Interviewer: A phenylalanine on a target helix, with several binder side chains gathered around it, marks this site. The target is a polymerase beta nucleotidyltransferase domain-containing protein from Campylobacterota, and the binder is a nanobody, numbered sequentially rather than by an antibody scheme.

Target: MINKNIIIQELKNIKPLYEKEGIILVGLFGSYAQDKQHQFSDIDIAYKMDYKKFSQKYKDGFSKLLRIDAIKNELTDRFKTRVDLVPDENKKLFDRLLYV

Starting nanobody: ELQLVESGGGLVQAGGSLTVSCAASGRTDNINTIGWSRQAPGKERELVAGINWGGSITYADSVKGRFTISRDNAKNTLYLQMNSLKPEDTAMYYCAADQIIYSPSGHIVLFFYWGQGTQVTVSG

Modelled complex:
């Protein structure tokens, strides 16, 4: 089972790649950030969208939705564990956010 | 929290018709875009049809003229009428939506939601 330190290091490594399209990885939260994960826990990642930059390639809301889903799947494949992507404006992000 | 539940999938003969439905519940205010995607075995998920803010409709080229998307706002339900079905339309059909919130700083924030999917199988 991977831990928060491994997840954070990998997120830092890939952060610049997603920033090029306007998706800014902010941090890790949830059970993995609190060392309370079990084998079926999702990896919860907070992000921000640079709306103008992301809209250059993904012009309508549905194309944005599909790209976010694709990014979630890319991260899931990288970590071999289901990843959830949550905008950092969510209130639950105030609890134990580990910044990348 | 917005929840999306699809229904209406099934087995249908090539050339036939089928309607799938997506019921939205929970926080249904501020839905900005809602639509259908699909994923066939071994393929990436692709756009089928969507309704943007203002009611503008987009279709994938592969379904134009055969599929019709519609929305009943009173029932918070999205429909996809599929006509002239082909074996290549066989896929898991997913309802998806985003909600838009303007942050106090003026940023646009999008929350994305997906349903669990409904299977459409077209035999030929």

How do they meet?

Designer: Every structure and binding effect here is computed, not measured. That phenylalanine, F62, lies against binder T33, S37, L47 and A96. CDR3 covers a neighboring, largely hydrophobic surface, and framework R45 forms a salt bridge with target D69. Each design is compared with the baseline, the best so far.

Interviewer: In CDR3, V109 rests on target P87 and E89, while Y113 grazes target L65. True or false: V109->N + Y113->R strengthens predicted binding.

Designer: False; predicted binding gets weaker. No reliable pose emerges, so contacts cannot tell us which mutation is responsible.

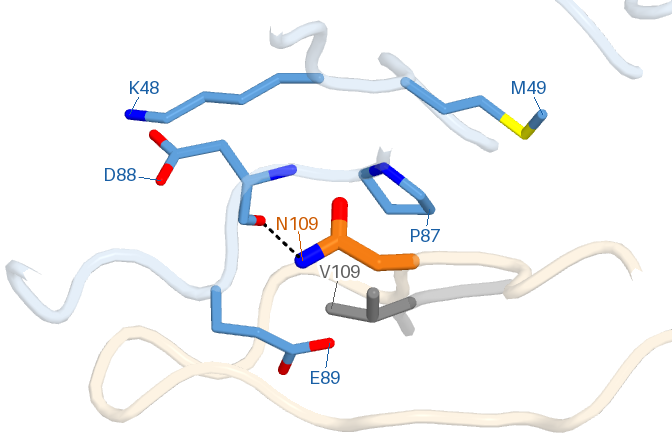
V109->N near target P87 and E89, with the old side chain gray, the new one orange and target residues blue. These views use one predicted model apiece and draw its polar contacts as dashes; the text follows the consensus of the predictions, so the two can differ.

Interviewer: CDR2's N52 skims target D60, G61 and F62, and CDR3's I108 leans on target Y51. What is the net effect of N52->G + I108->L?

Designer: A net loss in predicted binding. The binder's placement becomes uncertain. Glycine may loosen CDR2, or leucine may fit the tyrosine less well.

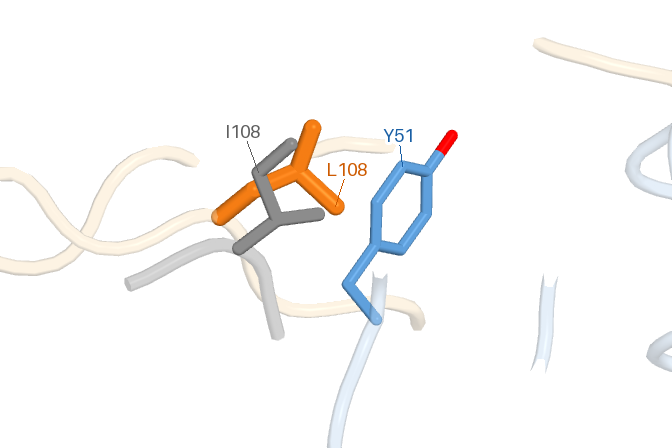
I108->L beside target Y51.

Interviewer: D98 in CDR3 hardly reaches target G61 and L65. Is D98->E predicted to be the better binder?

Designer: Yes, far better, and it becomes the baseline. E98 settles against target L65 and binder W114 gains target I68, though binder A96 leaves target F62. The charge is unchanged, so the extra methylene probably supplies needed reach.

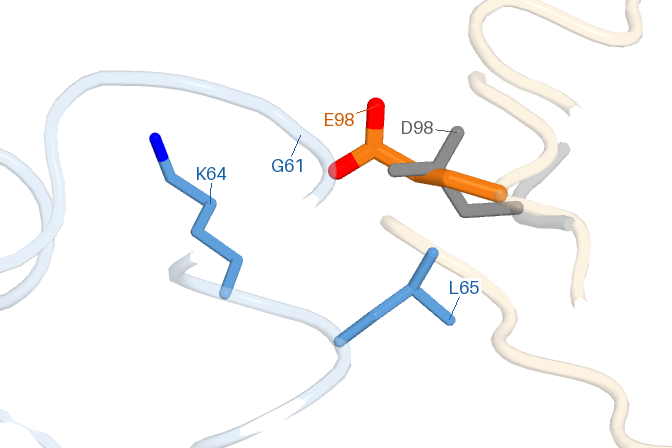
D98->E beside target G61, K64 and L65.

Interviewer: E98 now meets target L65, while CDR3's I101 has no stable partner. Does E98->Q + I101->R enhance binding?

Designer: Yes, it enhances predicted binding, and both mutations carry forward. Q98 hydrogen-bonds to the target's G61 backbone, R101 forms a salt bridge with target E89, and binder P104 gains target N90 and K91. Either new polar contact could contribute: an amide can donate a hydrogen bond, and arginine complements an acid.

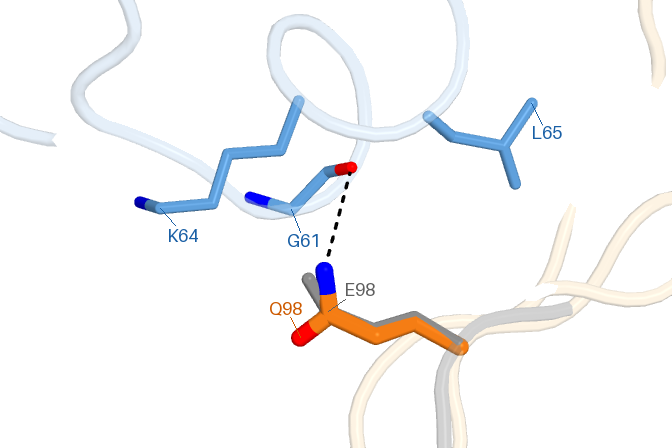
E98->Q beside target G61, K64 and L65.

Interviewer: CDR2's G50 brushes target F62, and CDR3's F112 nestles among target M49, K64, L65 and I68. What would you expect from G50->Y + F112->Y?

Designer: Expect much weaker binding. Y50 contacts target F62 and hydrogen-bonds to target D60, and Y112 keeps the same neighbors, but the binder's Q98 hydrogen bond and R101 salt bridge disappear. Accommodating either tyrosine may shift CDR3.

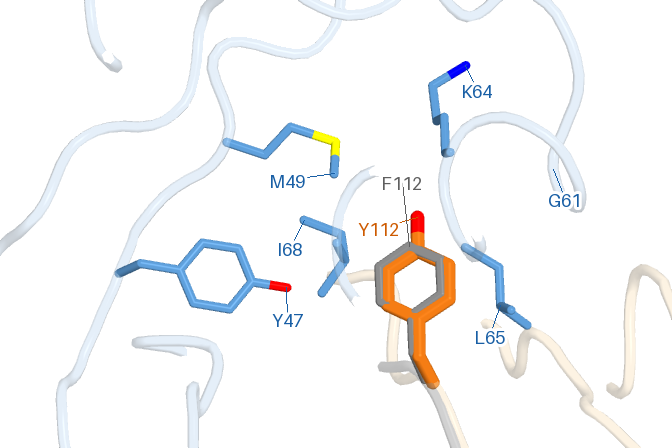
F112->Y among target M49, K64, L65 and I68.

Interviewer: CDR3's L110 lies on target M49, Y51 and K64. Is G50->A + L110->F, which also enlarges that glycine, expected to increase affinity?

Designer: No; a decrease is expected. A50 gains target F62, but F110 retains only target Y51, and binder Q98 loses its hydrogen bond. The ring may be a poor shape for this spot.

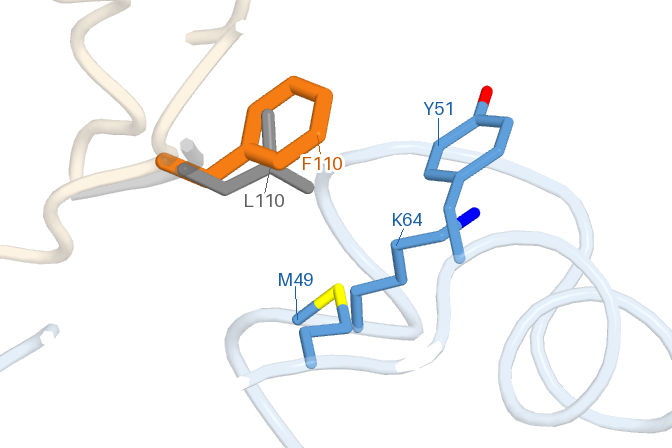
L110->F beside target M49, Y51 and K64.

Interviewer: The baseline's Q98 bonds to the target's G61 backbone. True or false: Q98->D strengthens binding.

Designer: False; predicted binding gets far weaker. Aspartate only grazes target L65, and binder P104 loses target N90 and K91. It seems too short, and puts a charge beside a hydrophobic surface.

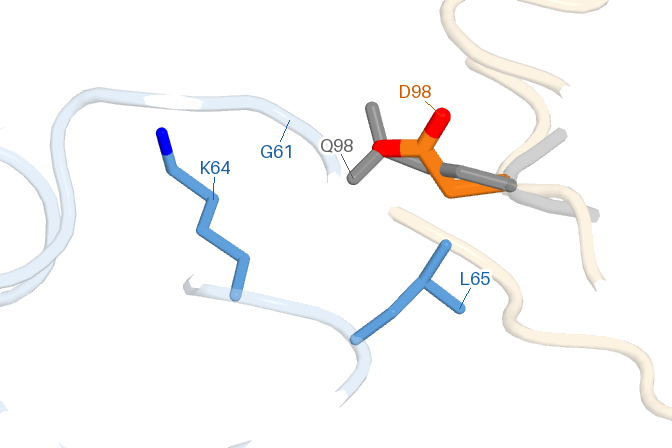
Q98->D beside target G61, K64 and L65.

Interviewer: What is the net effect of F112->I, replacing the ring among target M49, K64, L65 and I68?

Designer: A large predicted loss, with no dependable pose. A smaller, branched side chain probably cannot fill the space the flat ring occupies.

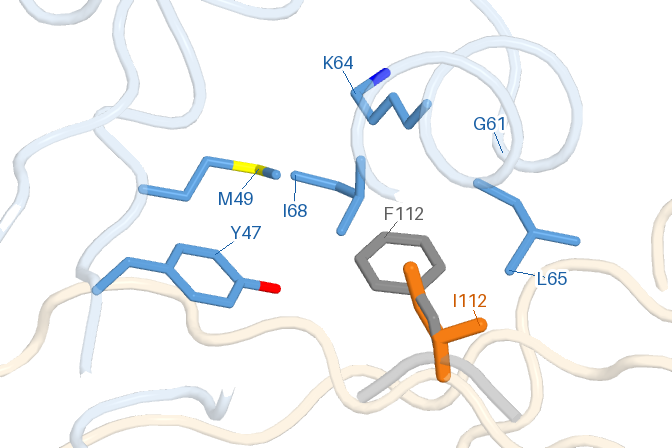
F112->I among target M49, K64, L65 and I68.

Interviewer: CDR3's F111 covers target P87 and E89, and binder G50 just reaches target F62. Is G50->E + F111->K predicted to be the better binder?

Designer: No, predicted far worse. The complex is too uncertain to read, but either new charge could be costly to bury against nonpolar groups.

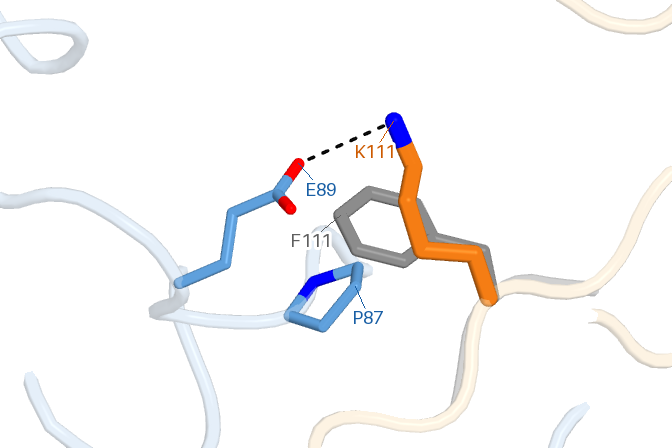
F111->K beside target P87 and E89.

Interviewer: Does Q98->V + F112->W enhance binding? It replaces the amide at target G61 and the ring between target M49 and the helix.

Designer: No, it sharply reduces predicted binding, leaving no trustworthy pose. Tryptophan may be too bulky, valine too short, or both.

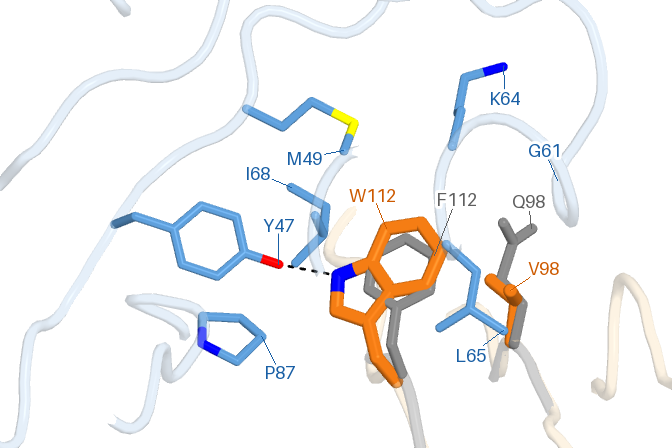
Q98->V + F112->W near target M49, G61, K64, L65 and I68.

Interviewer: What would you expect from G50->Y alone, where glycine scarcely meets target F62?

Designer: Expect roughly unchanged binding, so the baseline stays. Y50 presses on F62 and binder I108 and L110 gain backbone hydrogen bonds to target Y51, but other contacts go, including binder Q98's hydrogen bond. This suggests the earlier double-tyrosine loss came mainly from F112->Y, or from the combination.

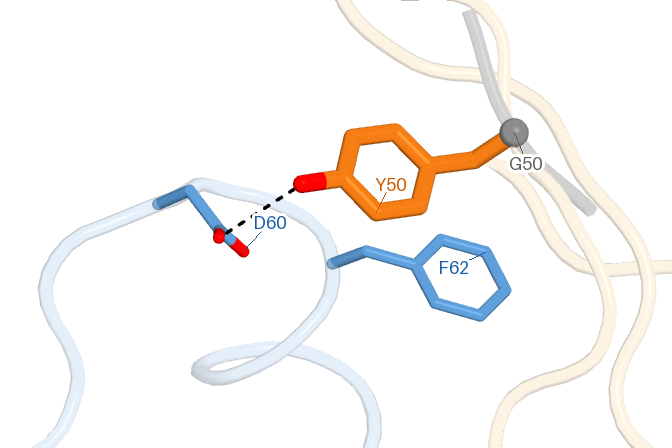
G50->Y beside target D60 and F62.

Interviewer: Binder F111 sits on target P87 and E89, with binder F112 against the helix. Is F111->L + F112->Y expected to increase affinity?

Designer: No; a large decrease is expected, and no clear pose forms. Both designs containing Y112 fare badly, so its hydroxyl may be unwelcome, although losing the ring at 111 could also hurt.

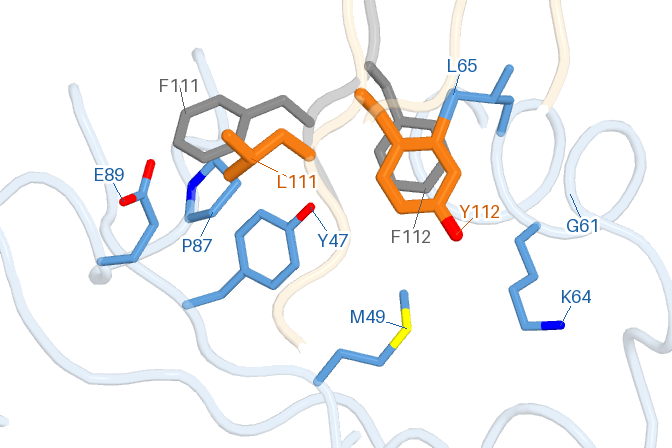
F111->L + F112->Y near target M49, L65, P87 and E89.

Interviewer: CDR2's W53 has no lasting contact, while binder L110 touches target M49, Y51 and K64. True or false: W53->S + L110->P strengthens binding.

Designer: True, predicted binding improves, making this the baseline. S53 also lacks a partner, P110 keeps target M49 and Y51, and binder Q98's hydrogen bond is lost. The contacts don't explain the gain. Proline may stiffen CDR3 in a useful shape, but serine's share is unknown.

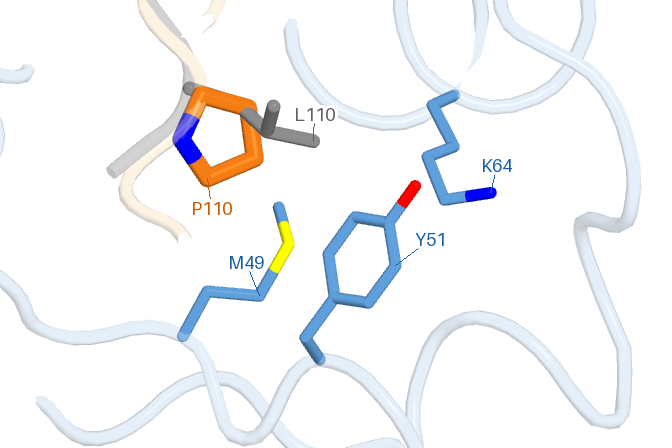
L110->P beside target M49, Y51 and K64.

Interviewer: With P110 on target M49 and Y51, and F111 on target P87 and E89, what is the net effect of P110->L + F111->Y?

Designer: A net predicted loss. Yet L110 regains target K64, Y111 adds a hydrogen bond to target E89, and binder V109 picks up target P87. Lost rigidity or the cost of stripping water from the hydroxyl might outweigh the extra contacts.

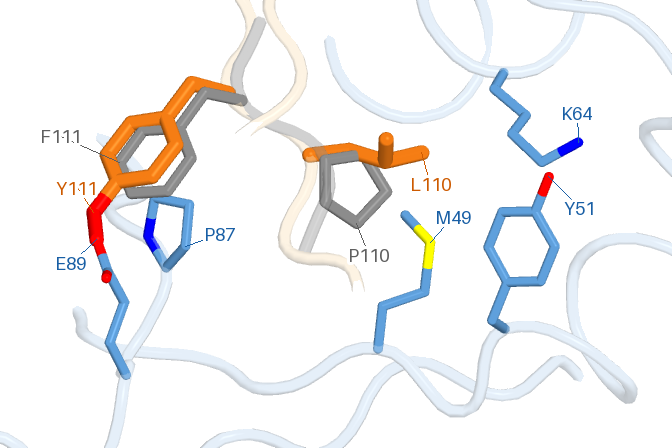
P110->L + F111->Y near target M49, Y51, K64, P87 and E89.

Interviewer: G35 in CDR1 lightly touches target F62. Is G35->L predicted to be the better binder?

Designer: No, predicted comparable, and it isn't kept. Leucine reaches target F62 and L65, and binder N52 and T58 also close on F62. Perhaps that ring is already adequately covered.

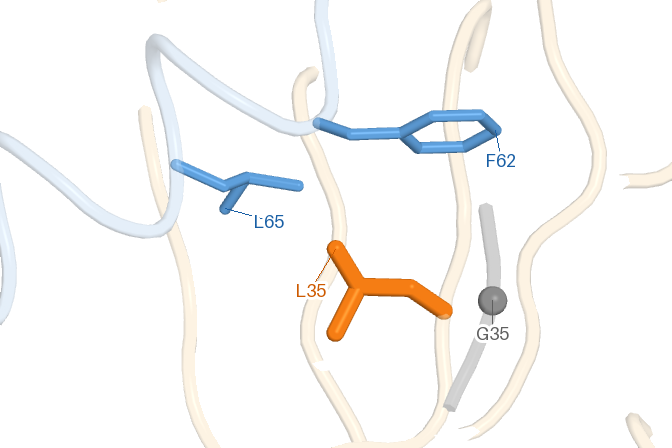
G35->L beside target F62 and L65.

Interviewer: Binder Q98 now only skims target G61, K64 and L65, while R101 pairs with target E89. Does Q98->M + R101->N enhance binding?

Designer: No, predicted binding is essentially unaltered, and the baseline holds. Methionine lies against target G61 and K64, while N101 has no stable partner. Better packing may offset the missing salt bridge, or neither may matter much.

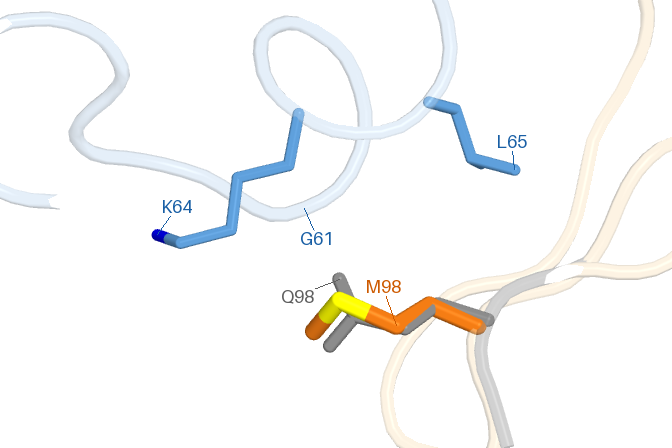
Q98->M beside target G61, K64 and L65.

Interviewer: CDR2's I51 makes no consistent target contact. What would you expect from I51->F?

Designer: Expect roughly unchanged binding, so isoleucine stays. The new ring only brushes target F62, probably too lightly to count.

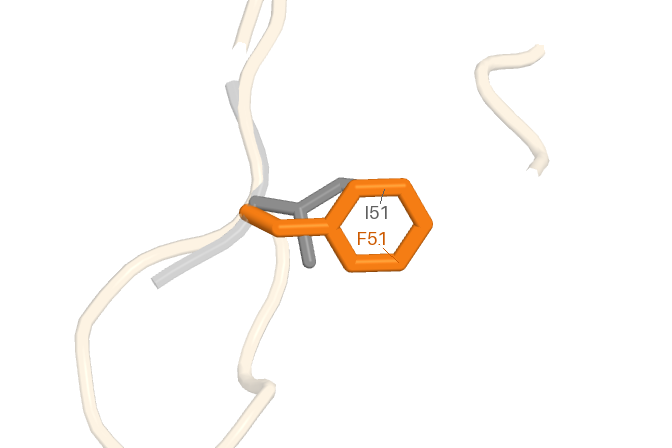
I51->F, with no target residue near enough to be drawn.

Interviewer: In CDR3, P104 grazes target E89 and N90, and I108 rests on target Y51. Is P104->Q + I108->D expected to increase affinity?

Designer: No; a large decrease is expected. Q104 hardly meets target E89, and D108 loses hold of target Y51. A carboxylate likely suits that aromatic surface poorly, and removing proline may also loosen the loop.

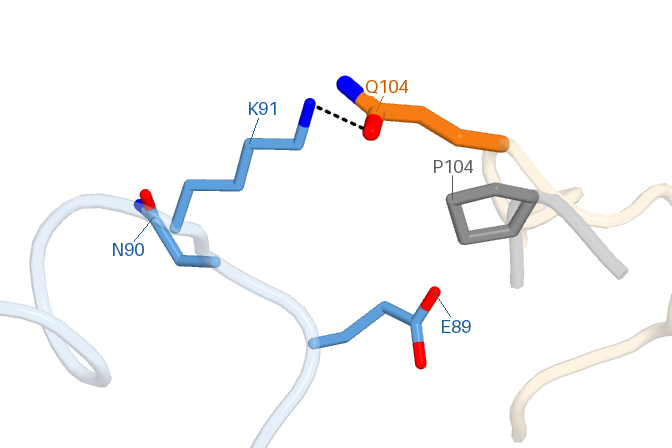
P104->Q beside target E89, N90 and K91.

Interviewer: Which design is best overall?

Designer: The one carrying W53->S + D98->Q + I101->R + L110->P relative to the start. It is predicted to bind far better, with a confidently modelled interface.

Its sequence: ELQLVESGGGLVQAGGSLTVSCAASGRTDNINTIGWSRQAPGKERELVAGINSGGSITYADSVKGRFTISRDNAKNTLYLQMNSLKPEDTAMYYCAAQQIRYSPSGHIVPFFYWGQGTQVTVSG

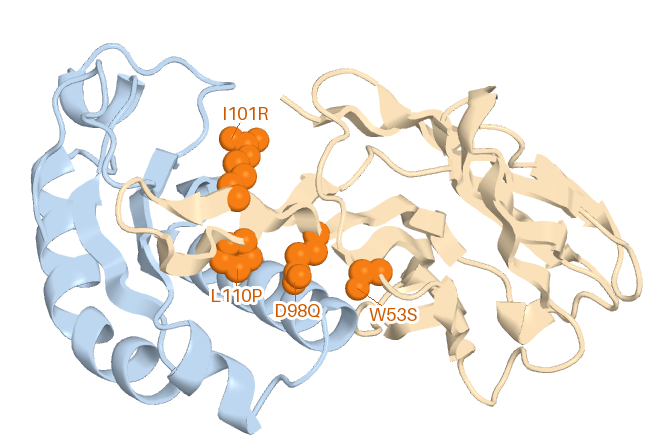
The whole final complex, with the target pale blue, the binder pale orange and side chains that differ from the start as orange spheres.

Interviewer: What does this target want from a binder?

Designer: The predictions favor a hydrophobic CDR3 surface centered on phenylalanine at 112, against target M49, K64, L65 and I68. Beside it, they favor keeping F111 on target P87 and E89, P110 on target M49 and Y51, and I108 on target Y51, though those preferences come from paired mutations. At binder position 98, they favor more reach than aspartate offers: glutamate, glutamine or apparently methionine.

Around that core, binder T33 and L47 cover target F62, binder W114 lies along the target helix, and arginines at 45 and 101 meet target D69 and E89, though the latter bridge may be replaceable.

The predictions argue against replacing F112, shortening 98 to aspartate and, less certainly, putting charges at 108 or 111. Extra bulk around target F62 adds contacts without improving predicted binding.